The target is a VOC domain-containing protein, or possibly one domain of it.

Target sequence: MSTSSKVVAWFEIPSVDFDRAVRFYEAALDVKLNVQEIGGQPIAVFGYEEPATGGAIVHSPSMTPTGDGVLVYLNAQPNVDATLARVEKAGGKTDGPVIKLPQDIGYIAFFTDTEGNRLGLHSRTNG

Starting antibody Fv, with heavy (HC) and light (LC) chains each numbered sequentially: VH: QVQLKESGPGILQPSQTLSLTCSFSGFSMNSRSFSISWIRQPSGKGLEWLAHINWKDKKHYNPSLKSRLKISKDTSNNQVFLKITSVDTADTATYYCVQLAQGYWGQGTSVTVSS VL: DIVLTQSPGSLAVSLGQRATISCRASESSPFEFIIFFHWYQQKPGQPPKLLIYRASLRISGIPDRFSGSGSRTDFTLTINPVEADDVATYYCQQSSGDTVTFGAGTKLEIK

Folding the sequences together gives this model.
Amino acid sequence: MSTSSKVVAWFEIPSVDFDRAVRFYEAALDVKLNVQEIGGQPIAVFGYEEPATGGAIVHSPSMTPTGDGVLVYLNAQPNVDATLARVEKAGGKTDGPVIKLPQDIGYIAFFTDTEGNRLGLHSRTNG
Amino acid sequence: QVQLKESGPGILQPSQTLSLTCSFSGFSMNSRSFSISWIRQPSGKGLEWLAHINWKDKKHYNPSLKSRLKISKDTSNNQVFLKITSVDTADTATYYCVQLAQGYWGQGTSVTVSS
Amino acid sequence: DIVLTQSPGSLAVSLGQRATISCRASESSPFEFIIFFHWYQQKPGQPPKLLIYRASLRISGIPDRFSGSGSRTDFTLTINPVEADDVATYYCQQSSGDTVTFGAGTKLEIK
Repeated sequence: MSTSSKVVAWFEIPSVDFDRAVRFYEAALDVKLNVQEIGGQPIAVFGYEEPATGGAIVHSPSMTPTGDGVLVYLNAQPNVDATLARVEKAGGKTDGPVIKLPQDIGYIAFFTDTEGNRLGLHSRTNG
Repeated sequence: QVQLKESGPGILQPSQTLSLTCSFSGFSMNSRSFSISWIRQPSGKGLEWLAHINWKDKKHYNPSLKSRLKISKDTSNNQVFLKITSVDTADTATYYCVQLAQGYWGQGTSVTVSS
Repeated sequence: DIVLTQSPGSLAVSLGQRATISCRASESSPFEFIIFFHWYQQKPGQPPKLLIYRASLRISGIPDRFSGSGSRTDFTLTINPVEADDVATYYCQQSSGDTVTFGAGTKLEIK
């Protein structure tokens, strides 16, 4: 059996307004997040199955949203344009055009979420 | 900005019910990040978590004290309440209202149960 | 319920030296990637102040001489170098799904 070589094991998206961030990502990605509270501390977990990478929206006194941080590309299959349309409708901002990458790599785009984080999107198809 | 302020009776007698109020501002009780805890500290001693309540009115209590504790909230007035029944001198402490997720603590209210 | 065993109960450290405070939990927190373990500093007459979040992340404004480490059940707060302003009681805290637990505290003094 081949060994998984995924580079990202887990990612976290910081929020200033936790409820706003959860609403944004649920609408933009057309998903439901698993919102939990651990000892009074909220976390919203993205659904995933192995070998996919999981992650969460967090509300932390030690993490501040920034547009200048690490750039994580979220899965926008099958259609980056549709995801961007939902991003704009949900209160995010598109940062530039959709870019078609060479060969069969697919399509990428960028956006700023409601908290001020900058993220990427990727899909292999766009339609 | 977040502010938390505790109020209580100051002094009460054994067997009475201690009623505490946390008044706060700077966050919404309807937010899925809302949670308020009560924590107490006897003079010169450690911290003891008592209870917390979240936005869905879900409540958790310190198991050793659960039978004597009631936590509740009033969304209309941005308040959280704690009641402790059948107090005795061991309940003498400073009581804190705490938003643990962000580390916000009130200044505390002193309660003395006099014999 | 989770029991936090904090040691030592007190320590005296010379200015400029290292202080090490240990906290051991009776069981791990519920998430592998997120550690619901924190450190607080409390000076007399004041409420506790959050110092280290999630075992190792300093809160904004906390000097680099404070550091936290550990995982699962064994956690350490290190103060290096110790300064006069660090005289306080330090508490560890862990959250589980239903409860919150504090260690008994460690009183730091300058000798």

All structures and outcomes here are computed rather than measured, and real binding may differ.

## Candidate 1: HC S33R, LC P30M, LC R54K

Predicted affinity declined with these mutations. In CDR-H1, Ser33 had rested against target Phe18 and Pro42. Arg33 gave up Pro42 and formed a salt bridge with target Asp19, while HC Arg32 lost its own, so the bridge merely changed hands. LC Lys54 kept the pairing with target Glu12, and LC position 30 made no lasting contact either way.

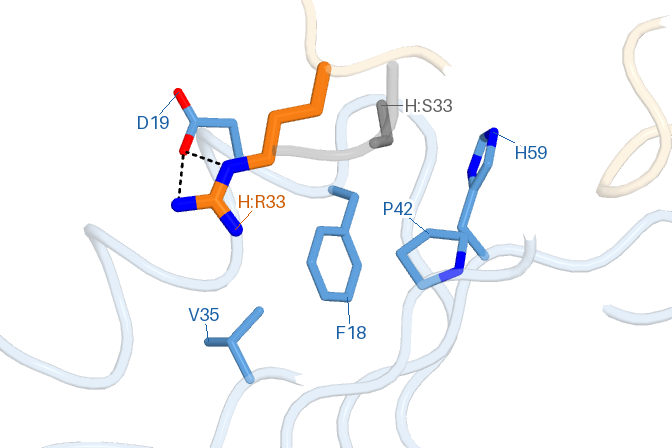
HC S33R near target Phe18, Asp19 and Pro42, with the old side chain gray, the new one orange and target residues blue. Here and below, any dashes link polar atoms that lie close in one sampled model; the text counts only contacts that most of the models share.

## Candidate 2: HC Q102N, LC F36K

This variant was predicted to associate far less readily than the parent sequence. In CDR-H3, the shorter Asn102 still hydrogen-bonded to target His59 but lost its backbone and Pro61. LC Lys36 replaced a ring lying against target Ile38 and Gln41 with a hydrogen bond to the Ile38 backbone, probably a poor trade beside a hydrophobic side chain. The binding pose also moved.

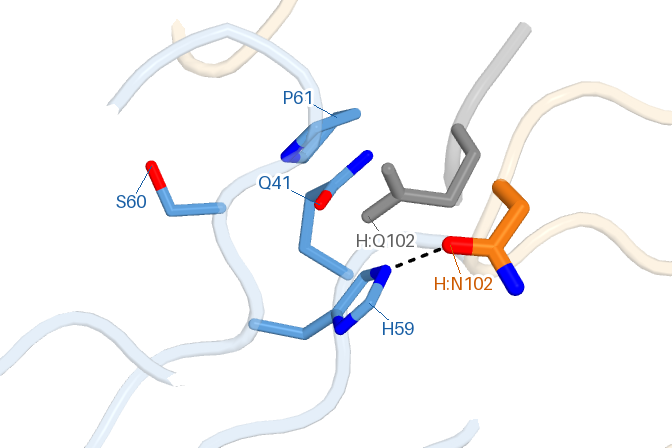
HC Q102N near target His59, Ser60 and Pro61.

## Candidate 3: LC F33Y

The variant was predicted to bind more strongly and became the parent sequence. In CDR-L1, Tyr33 touched target Ala9 and Trp10 just as phenylalanine had. Tyrosine keeps the aromatic ring and adds a hydroxyl, which may suit a partly exposed site, but the contacts did not explain the gain.

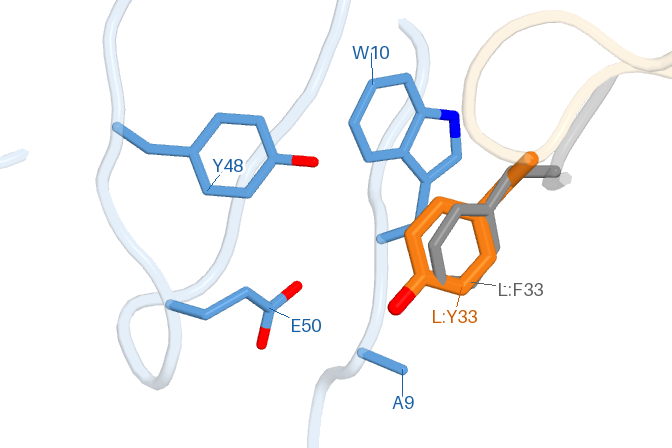
LC F33Y near target Ala9 and Trp10.

## Candidate 4: HC S33L, LC Y33F

Modelled affinity fell sharply. HC Leu33 kept target Phe18 and Pro42 and reached His59, but HC His52 lost its hydrogen bond to target Glu37. LC Phe33 kept the same partners while undoing the previous gain. That reversal probably contributed, and the larger leucine may have disturbed its neighbors.

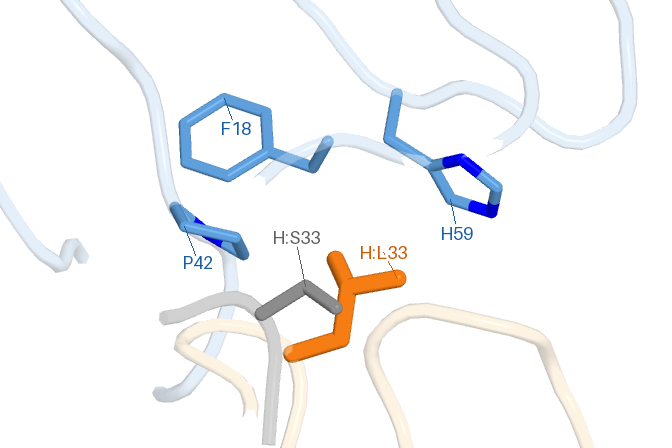
HC S33L near target Phe18, Pro42 and His59.

## Candidate 5: HC S33R, LC E32K

The model had this variant associating much less readily than the parent sequence. HC Arg33 left target Phe18 and Pro42 for His59. LC Glu32 had touched target Trp10 and Val45 and hydrogen-bonded to Tyr48, whereas Lys32 had only a salt bridge to Glu50. The new charge pair apparently could not make up for the lost contacts.

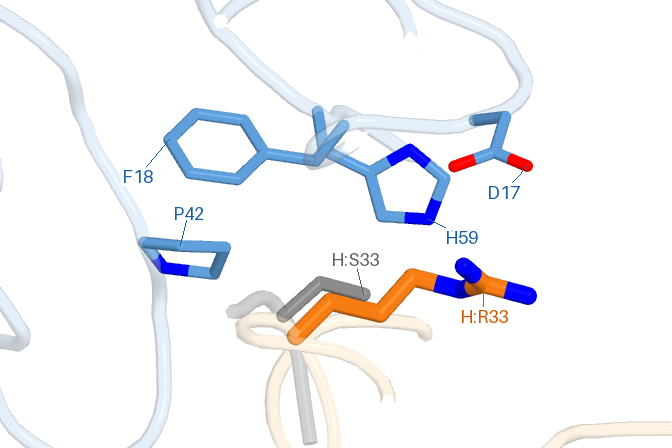
HC S33R near target Phe18, Pro42 and His59.

## Candidate 6: LC Y33N, LC L57Q

Predicted binding was far weaker than for the parent sequence. Asn33 kept target Trp10 but lost Ala9, and nearby LC Phe31 came away from target Gln36, Ile43 and Val45. In CDR-L2, Gln57 turned a glancing contact with target Ser62 into a hydrogen bond. Removing the ring may have loosened CDR-L1, outweighing that addition.

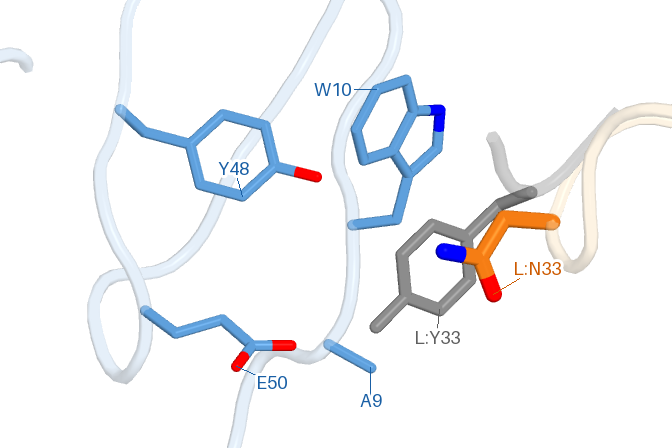
LC Y33N near target Ala9 and Trp10.

## Candidate 7: HC S33T, LC I34P, LC Y53V

Computed affinity dropped steeply. LC Pro34 lost isoleucine's contacts with target Glu12 and Ile43, perhaps because proline constrains the loop. The antibody settled differently: HC Thr33 moved from target Phe18 and Pro42 to Gln36 and Glu37, and the LC framework residue Val53 met Ile38 instead of Gln41 and Ser60 through Ser62. No single mutation could be blamed.

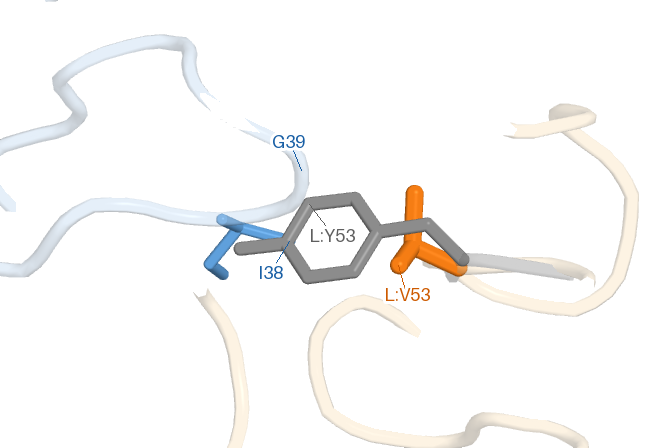
LC Y53V near target Ile38 and Gly39, with the old binder superimposed on the new pose.

## Candidate 8: HC Q102L, LC Y53S

This variant was expected to associate more readily and replaced the parent sequence. HC Leu102 gave up glutamine's hydrogen bonds to target His59 and lay along His59, Ser60 and Pro61. LC Ser53 exchanged tyrosine's broad contact for a hydrogen bond to target Ser62, while HC Trp55 gained Val35 and Glu37. A small polar residue may let this target loop sit more comfortably, though neither mutation was tested alone.

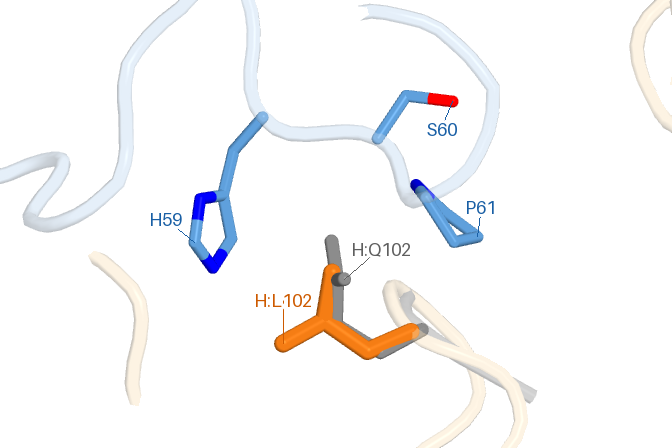
HC Q102L near target His59, Ser60 and Pro61.

## Candidate 9: HC R32K, HC L102Q, LC V100T

The variant bound more strongly in the prediction and was carried forward as the parent sequence. HC Lys32 kept target Phe18 and Val35 but replaced salt bridges to Asp19 and Glu26 with a backbone hydrogen bond to Asp19, which HC Ser31 also engaged. The restored HC Gln102 hydrogen-bonded to the backbone of target Gly40 and His59, plausibly tying these loops together. In CDR-L3, Thr100 lost valine's contact with target Gly39.

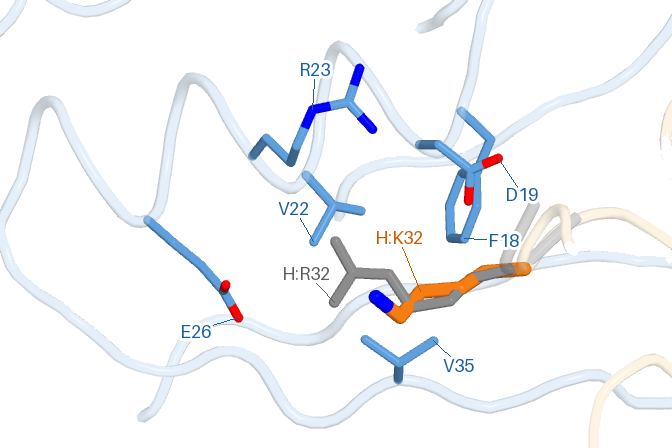
HC R32K near target Phe18, Asp19, Glu26 and Val35.

## Candidate 10: LC E32Y, LC I59T

Predicted affinity held roughly steady, and the parent sequence was kept. Tyr32 traded the hydrogen bond to target Tyr48 for contact with Trp10, Val45 and Tyr48, a natural setting for a ring. Thr59 kept target Pro61 but lost Ser62, while its CDR-L2 neighbors gained backbone hydrogen bonds to both. The gains and losses may have cancelled.

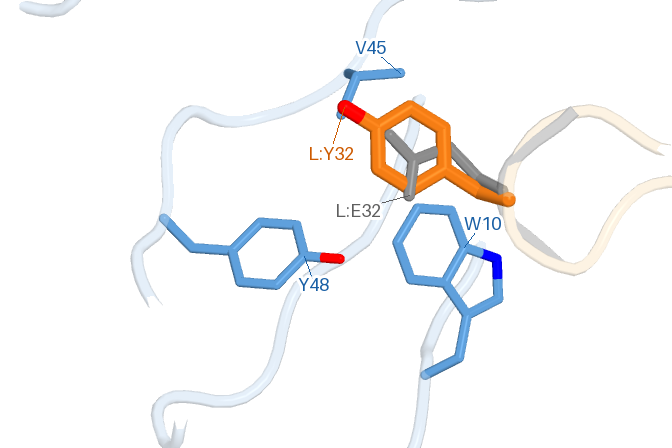
LC E32Y near target Trp10, Val45 and Tyr48.

## Candidate 11: HC N54H

In the model, this variant associated less readily than the parent sequence. In CDR-H2, His54 still touched target Glu37 but lost asparagine's hydrogen bond to it, and HC Leu100 left target Gly39. This lone mutation suggested that the compact amide was better placed than an imidazole ring to donate to the carboxylate.

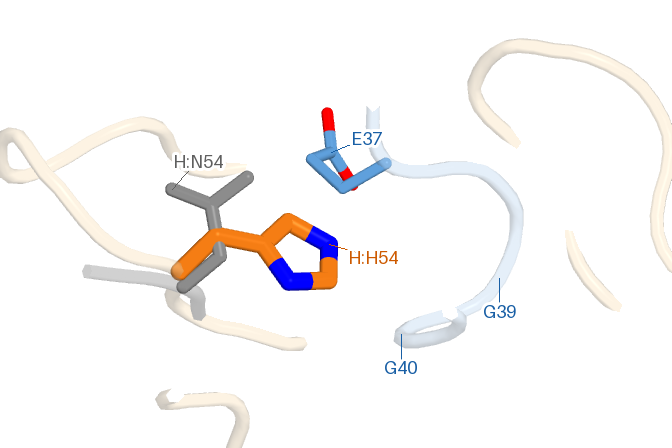
HC N54H near target Glu37, Gly39 and Gly40.

## Candidate 12: HC K32R

The variant was predicted to bind about as strongly as the parent sequence, which stayed in place. Arg32 regained the salt bridges to target Asp19 and Glu26 and touched Val22, while HC Ser31 lost its bond to Asp19. Either basic residue seemed to serve, so the gain in candidate 9 probably owed more to its other mutations.

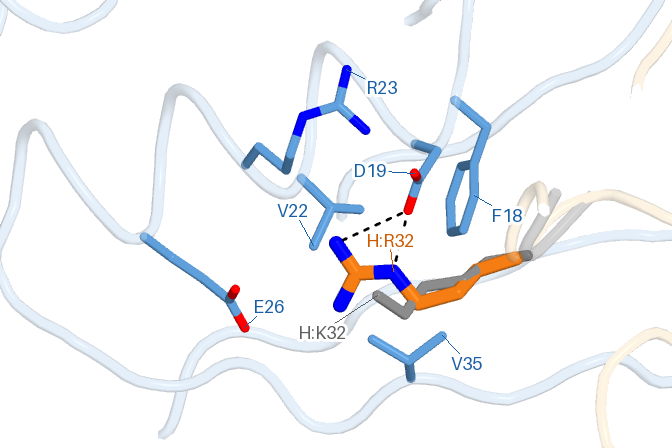
HC K32R near target Phe18, Asp19, Val22 and Glu26.

## Candidate 13: HC W55Y, HC Q102R

Modelled affinity declined. Tyr55, like tryptophan, only grazed target Val35. Arg102 touched target His59 but lost the hydrogen bonds to the Gly40 and His59 backbone, and other HC contacts with target Glu37 and Gly39 disappeared. The long, charged side chain was the likelier cause, though it was not isolated.

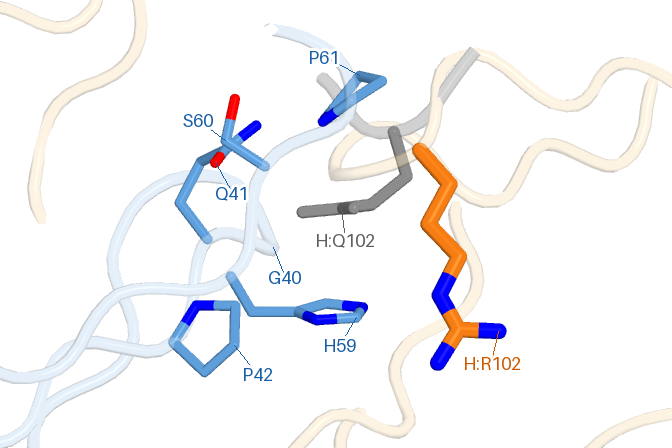
HC Q102R near target Gly40 and His59.

## Candidate 14: HC S33F, LC E32W

This variant was expected to associate far less readily than the parent sequence. HC Phe33 kept target Phe18 and Pro42 and added His59, but other HC residues lost contacts with Val35, Glu37 and Gly39. LC Trp32 touched target Trp10 and Val45 without the Tyr48 hydrogen bond. Since tyrosine had been tolerated at LC position 32, crowding by HC Phe33 was plausible, although tryptophan could also have been too large.

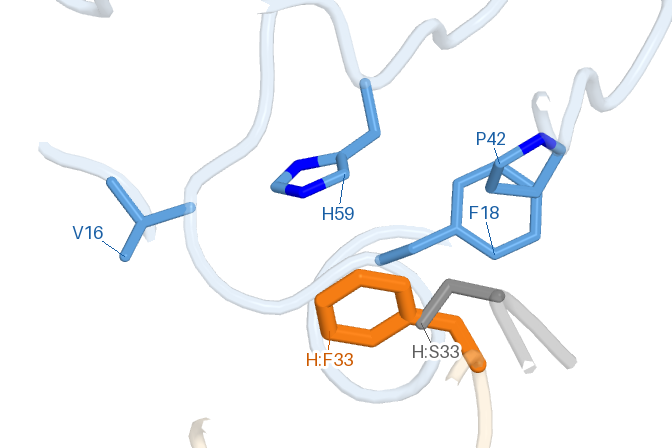
HC S33F near target Phe18, Pro42 and His59.

## What the predictions favor

Candidate 9 was the best design overall, with a confidently modelled interface and far stronger predicted binding than the starting antibody. It carried HC R32K and LC F33Y, Y53S and V100T.

Final sequence: VH: QVQLKESGPGILQPSQTLSLTCSFSGFSMNSKSFSISWIRQPSGKGLEWLAHINWKDKKHYNPSLKSRLKISKDTSNNQVFLKITSVDTADTATYYCVQLAQGYWGQGTSVTVSS VL: DIVLTQSPGSLAVSLGQRATISCRASESSPFEYIIFFHWYQQKPGQPPKLLISRASLRISGIPDRFSGSGSRTDFTLTINPVEADDVATYYCQQSSGDTTTFGAGTKLEIK

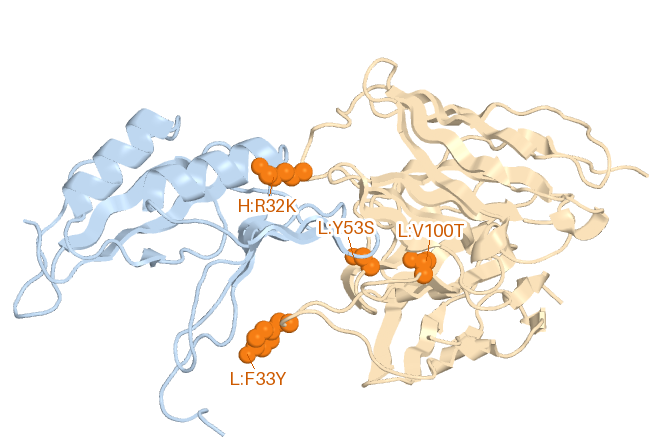
The final complex, with the target pale blue, the antibody pale orange and side chains that differ from the start as orange spheres.

On the HC, the predictions favor lysine or arginine at position 32 beside target Phe18 and Asp19, and well-placed hydrogen-bond donors, His52 and Asn54, facing target Glu37. Gln102 suits the target backbone at Gly40 and His59, although leucine also appeared in an improved design. Position 33 is best left as serine: every candidate that replaced it fared worse, though always alongside other mutations.

On the LC, they favor aromatic and hydrophobic residues, Phe31, Ile34 and Phe36, over the target surface around Ile38 and Ile43, with tyrosine at position 33 against Ala9 and Trp10. Position 32 accepts glutamate or tyrosine near target Tyr48. Arg54 pairs with target Glu12, and the small, polar Ser53 suits target Ser62.

The predictions argue against histidine at HC position 54 and, less conclusively, against asparagine or arginine at HC position 102 and lysine, proline or a lost ring along LC positions 32 to 36. Added salt bridges did not reliably improve predicted binding, so a new contact should be weighed against those it displaces.